# Design review: a minibinder for a SAM-dependent methyltransferase

The target, a SAM-dependent methyltransferase from Pseudomonadota (possibly a single domain): MPQDDLHHRDPRQLAPATQRNREPILAVLRQVLPHQGLVLEVASGSGEHAVHFAGAFPDLSFQPSDPDPAALASIDAWARTSTLPNLRPAIRLDTMAPRWPVTQADAILCINMIHISPWAATEGLIRHAAELLPAGGPLYLYGPYRQHDVPLAASNAVFDDSLRRRNPKWGLRELEAVAELARAAGFGEPQVTPMPANNLSVVFRKL

The starting design, a 72-residue minibinder: DDDDDEEDAFEMQQLISDLREVLEEENGGEEDEEDEEVLAQLQSYADAGDVRAFHIAFYDFLEKKGLFPYFV

The site combined the target's L14 to R20 stretch, its helical face from A154 to R166, a loop residue at I116, and the segment from M195 to N198. Helix 1 of the binder lay against target P16, R20 and A197, helix 3 covered the area around target V158, and helix 4 and the tail reached target L14, I116, F159 and R166.

All structures and binding effects here were computed, not measured, and may be mistaken. Each variant was compared with the template, meaning the best design up to that point. Residues belong to the binder unless marked as the target's.

## Helices 1 and 3

The first variant, E7->I with I56->T, was expected to weaken binding. Position 7, in helix 1, had no steady contact with either side chain. In helix 3, I56 had packed against target V158, which the smaller, more polar threonine only grazed. Lost hydrophobic contact was a plausible cause, although the two substitutions were not tested apart.

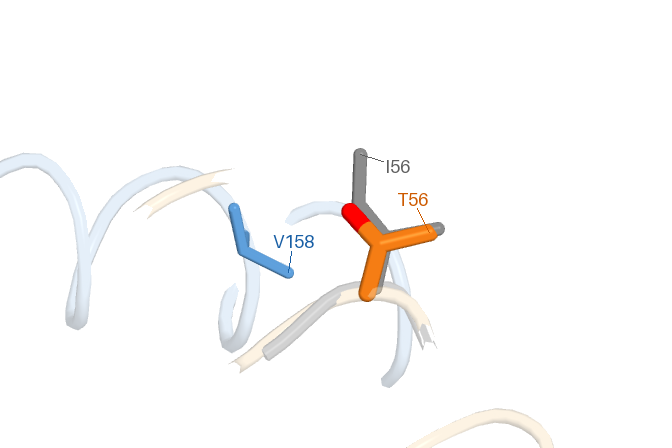
I56->T beside target V158, with the old side chain in gray, the new one in orange and the target's residues in blue. Here and below, any dashes link polar atoms that lie close in one sampled model; the text counts only contacts that most of the models share.

E7->Y with E63->F was predicted to impair binding severely. Y7 gained a hydrogen bond to the backbone of target A197, but E11 lost its own bond to that backbone. In helix 3, F63 rested against target R166, where the glutamate had formed a salt bridge. The exchange of hydrogen bonds, the missing charge pair or both may have been costly.

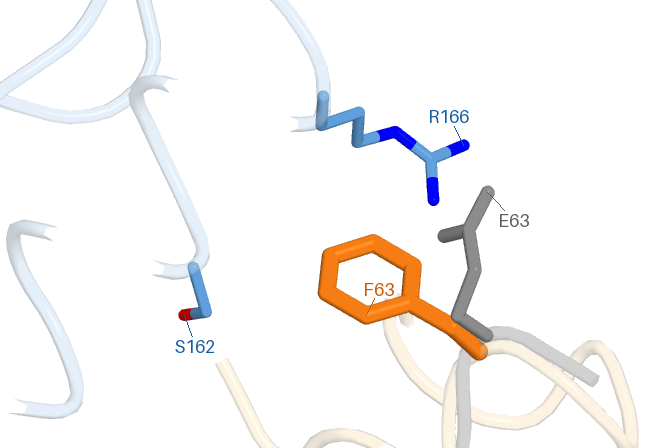
E63->F with target S162 and R166.

What E11->K and D18->P together did to predicted affinity was to lower it sharply. K11 still lay against target A197 but made no hydrogen bond to its backbone. P18 kept the contact with target P16 and gave up the salt bridge to target R20. Proline also lacks the amide hydrogen that a helix relies on, so helix 1 may have been strained as well.

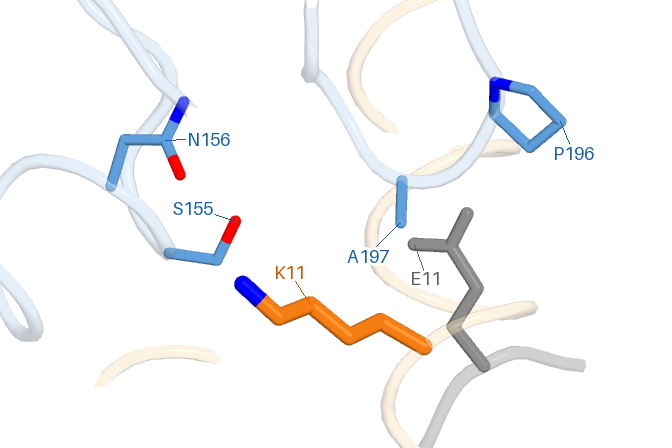
E11->K with target S155, N156, P196 and A197.

## The patch around target F159 and R166

For Y59->F with P69->D, the predicted binding outlook was neutral. The phenylalanine in helix 3 covered target V158, F159 and S162 just as the tyrosine had, suggesting that the ring mattered more than its hydroxyl. Position 69, in helix 4, only brushed target R166 before and after, so the added negative charge found no salt bridge.

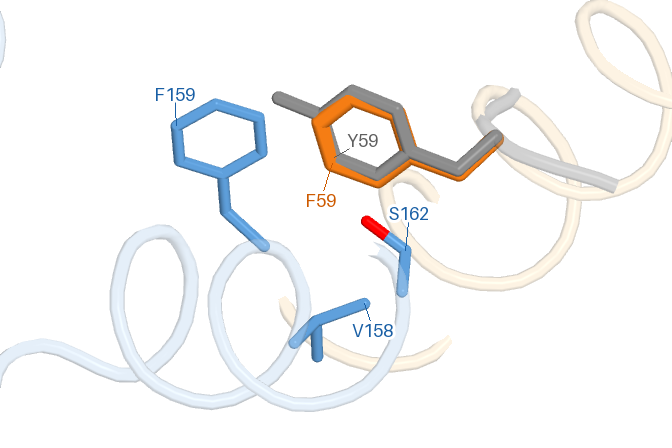
Y59->F with target V158, F159 and S162.

F68->L was expected to reduce affinity. From helix 4, the phenylalanine had reached target F159, L163 and R166, whereas leucine kept only the arginine contact. In this template, the shorter side chain apparently left useful hydrophobic surface uncovered.

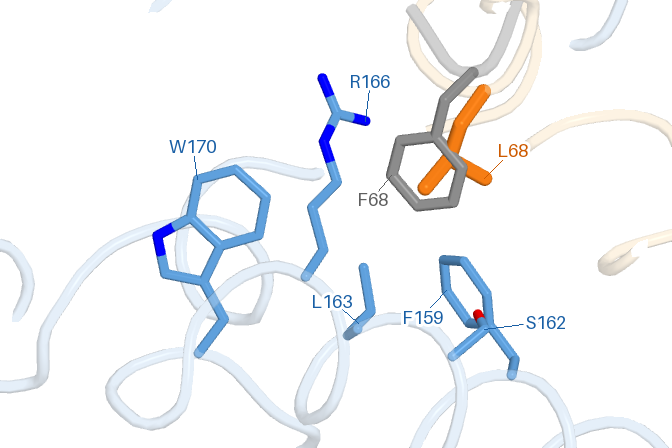
F68->L with target F159, S162, L163, R166 and W170.

V72->D was predicted to improve binding. The C-terminal valine had packed against target I116 and F159. Aspartate stayed against the isoleucine, left the phenylalanine and formed a salt bridge with target R166, while F68 lost its contact with target L163. The new charge pair seemed to outweigh the hydrophobic packing given up. This variant became the template, and D72 was carried forward.

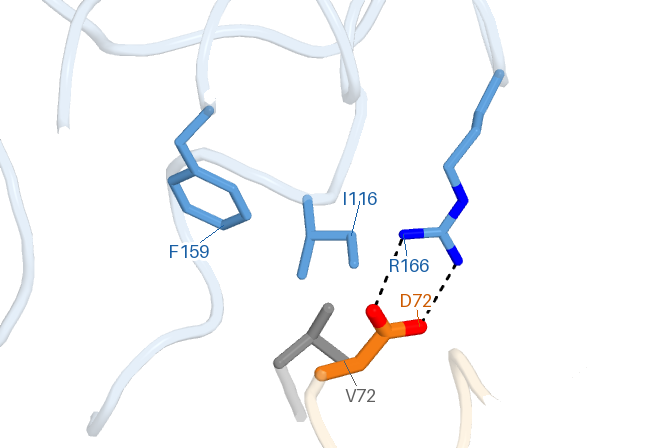
V72->D with target I116, F159 and R166.

## Packing at target V158 and P16

The modelled effect of I56->F was a large drop in affinity. Despite its size, phenylalanine made only glancing contact with target V158, and E21 in helix 1 came away from target L14. Threonine had also failed to hold the valine, which suggested that position 56 needed isoleucine's particular shape and that hydrophobic bulk was no substitute.

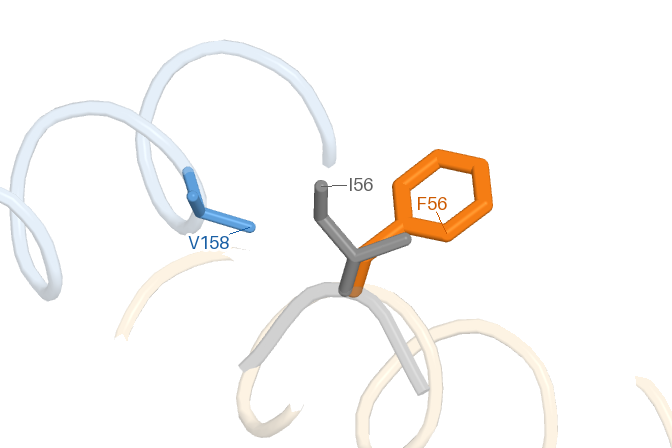
I56->F beside target V158.

The computed outlook for binding with E11->S and D18->E was negative. The short serine hardly reached target A197, on which the glutamate had rested. E18 preserved both the contact with target P16 and the salt bridge to target R20, and added packing against that arginine. The thinner contact at position 11 was the visible loss, but a poorer fit of the longer acid at 18 could not be excluded.

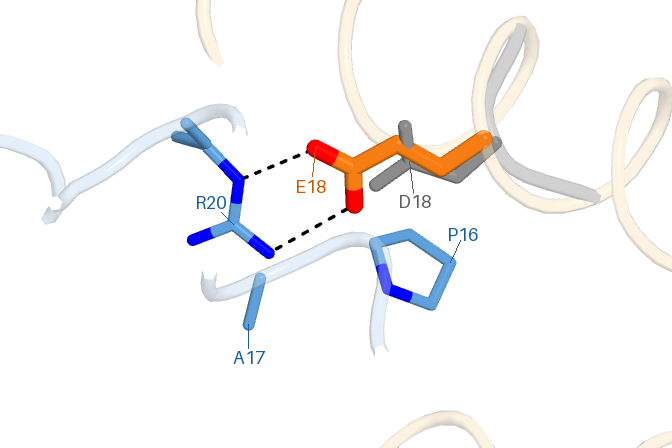
D18->E with target P16, A17 and R20.

V22->P was expected to weaken binding greatly. The valine in helix 1 had sat against target P16, while proline made no lasting contact. F71 in helix 4 came to rest on target P16, evidently without making up the difference. Distortion of helix 1 by the proline may have added to the lost packing.

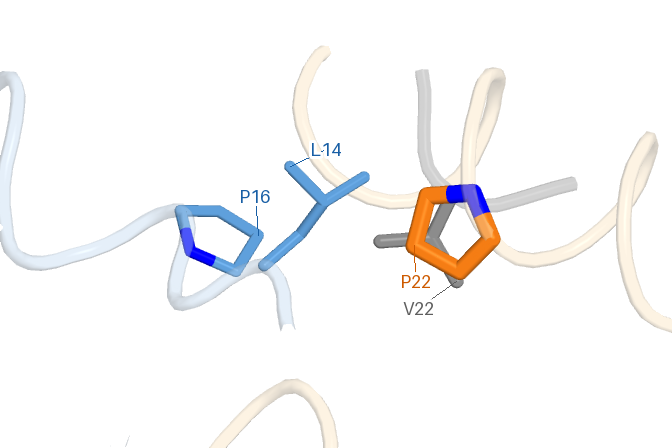
V22->P with target L14 and P16.

R52->K made little difference to predicted binding. Arginine in helix 3 had packed on target V158, lysine scarcely met it, and V22 slipped off target P16. Neither contact appeared essential here, which also suggested that the damage from proline at 22 went beyond a lost contact. The template kept R52.

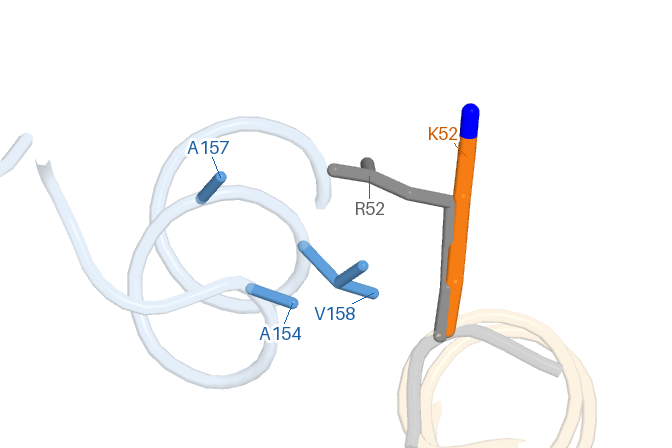
R52->K with target A154, A157 and V158.

## Around target A197 and the A154 helix

Combining E11->D with F68->I lowered predicted affinity steeply. In the template, E11 had rested on target A197 and F68 on target R166. The variant could not be placed on the target with confidence, so there were no reliable new contacts to explain the result or to implicate either substitution.

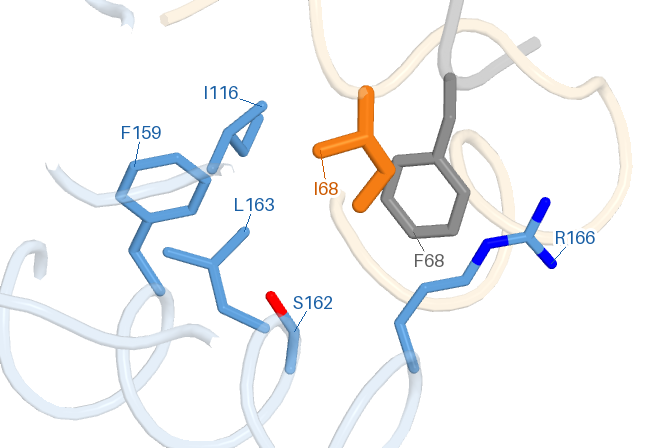
F68->I with target I116, F159, S162, L163 and R166.

With R52->M, the modelled binding prospects were much poorer. Methionine kept the contact with target V158 and added target A154, but V51 lost target S155 and E21 lost target L14. Since lysine had been tolerated, a positive or at least polar tip may have helped position 52 seat the binder. No salt bridge was seen there to confirm a role for the charge.

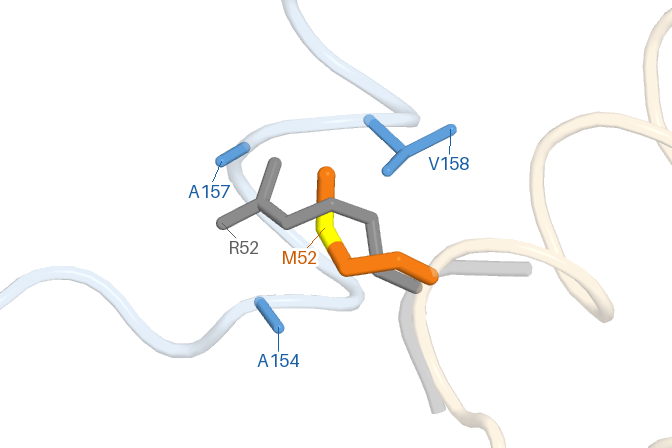
R52->M with target A154, A157 and V158.

## Helix 1 and helix 4

D4->Q with Q14->N was expected to strengthen binding. Near the start of helix 1, D4 had made no steady contact, whereas Q4 formed a hydrogen bond with target N198, a natural pairing for amide side chains. N14 retained the glutamine's backbone hydrogen bond and packing with target R20. The new bond was the visible difference, but neither substitution was tested alone, so the gain belonged to the pair. Both joined D72 in the template.

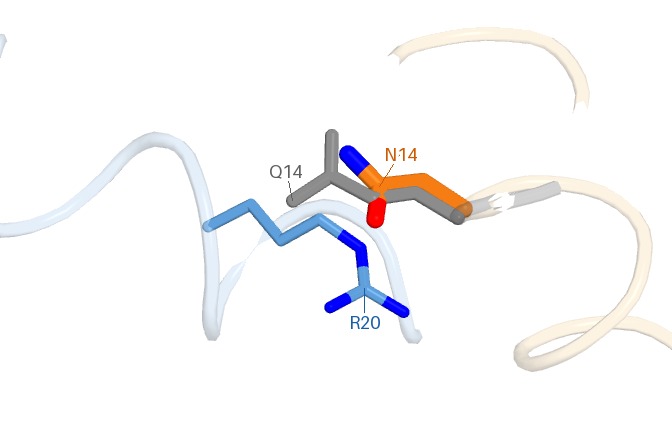
Q14->N beside target R20.

S17->D with F68->I was predicted to impair binding. Like the serine before it, D17 in helix 1 stayed at the fringe of target R20 and formed no salt bridge. I68 still lay against target R166, and F71 gained contact with target P16. These contacts did not explain the decline.

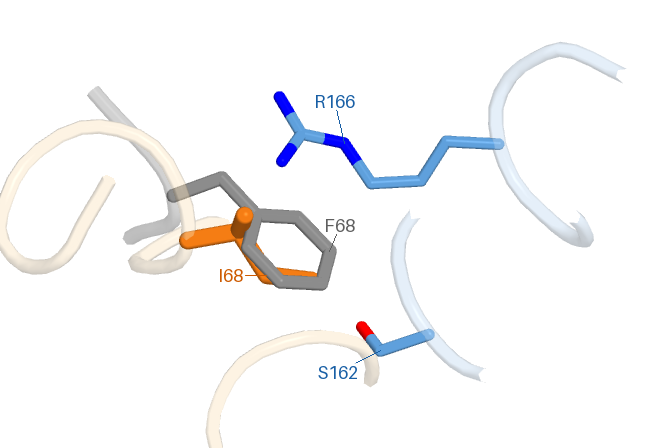
F68->I with target S162 and R166.

E11->N and F68->S together left computed affinity about unchanged. N11 held the contact with target A197, and S68 the one with target R166. Elsewhere, E63 gained a salt bridge to target R165, Y70 and F71 settled on target P16, and V51 left target A154 and S155. These shifts may have offset one another. A large hydrophobic residue at 68 was thus not indispensable in this setting, but neither substitution was carried forward.

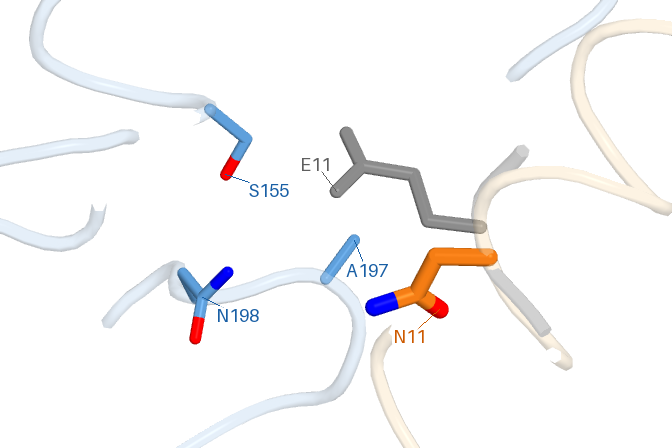
E11->N with target S155, A197 and N198.

## Contacts with target V158 and A197

For R52->K, now made in the template carrying Q4 and N14, the predicted binding outlook was neutral. Lysine again drew back from target V158, where arginine had packed. The repeat supported the idea that a long, basic side chain mattered more here than close contact with the valine.

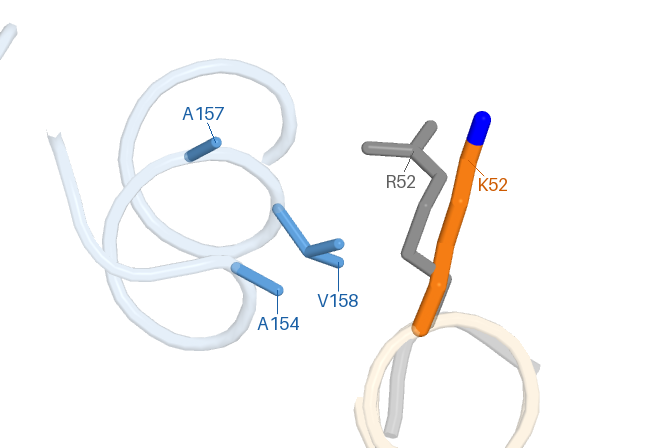
R52->K with target A154, A157 and V158.

E11->R was expected to weaken binding. Arginine rested on target A197 as glutamate had, so the contacts gave no clear reason. Positive charge may have been unwelcome, in keeping with the earlier lysine variant. Charge could not account for every result at 11, however, since variants with serine and aspartate had also declined, each alongside another substitution.

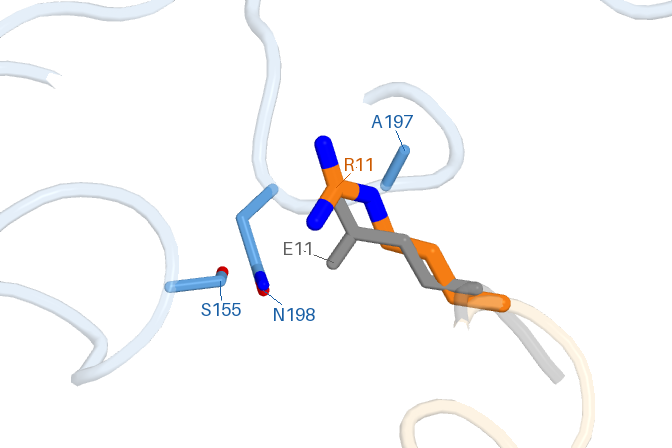
E11->R with target S155, A197 and N198.

## The resulting interface

The best design carried D4->Q, Q14->N and V72->D. It was predicted to bind far better than the starting design, and its interface was modelled with confidence.

Its sequence: DDDQDEEDAFEMQNLISDLREVLEEENGGEEDEEDEEVLAQLQSYADAGDVRAFHIAFYDFLEKKGLFPYFD

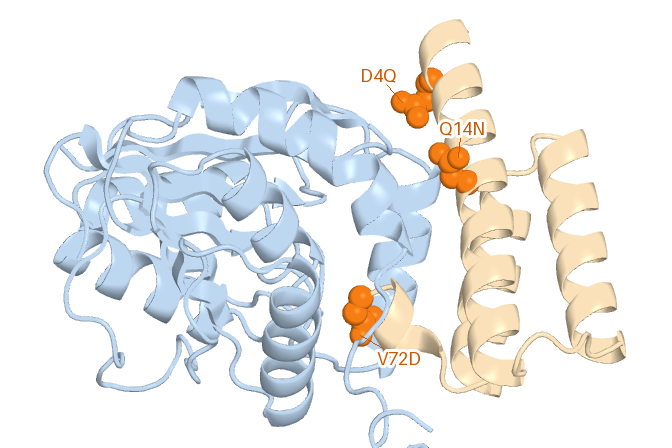
The whole final complex, with the target in pale blue, the binder in pale orange and the side chains that differ from the start as orange spheres.

## What the target wanted from a binder

The predictions favored a packed center on helix 3, with I56 against target V158 and an aromatic ring at 59, either tyrosine or apparently phenylalanine, across target V158, F159 and S162. Position 52 suited arginine or lysine. V51 and H55 also lined this face but were never varied.

Around that center, the predictions favored polar partners. The clearest was aspartate at 72, paired with target R166. Q4 and N14 were favored as a pair, meeting target N198 and R20. The best design also kept an acid at 18 for target R20, valine at 22 for target P16, and glutamate at 11 against target A197. Phenylalanine remained the safest choice at 68, although serine there was tolerated together with N11.

The predictions argued against proline within helix 1, phenylalanine at 56, methionine at 52, arginine at 11, and leucine at 68 in the starting design. Variants with threonine at 56, phenylalanine at 63 or isoleucine at 68 also fared poorly, though always with a second substitution. Simply placing an acid near a target arginine, as at 17 and 69, produced no salt bridge, and neither of those variants showed a predicted gain.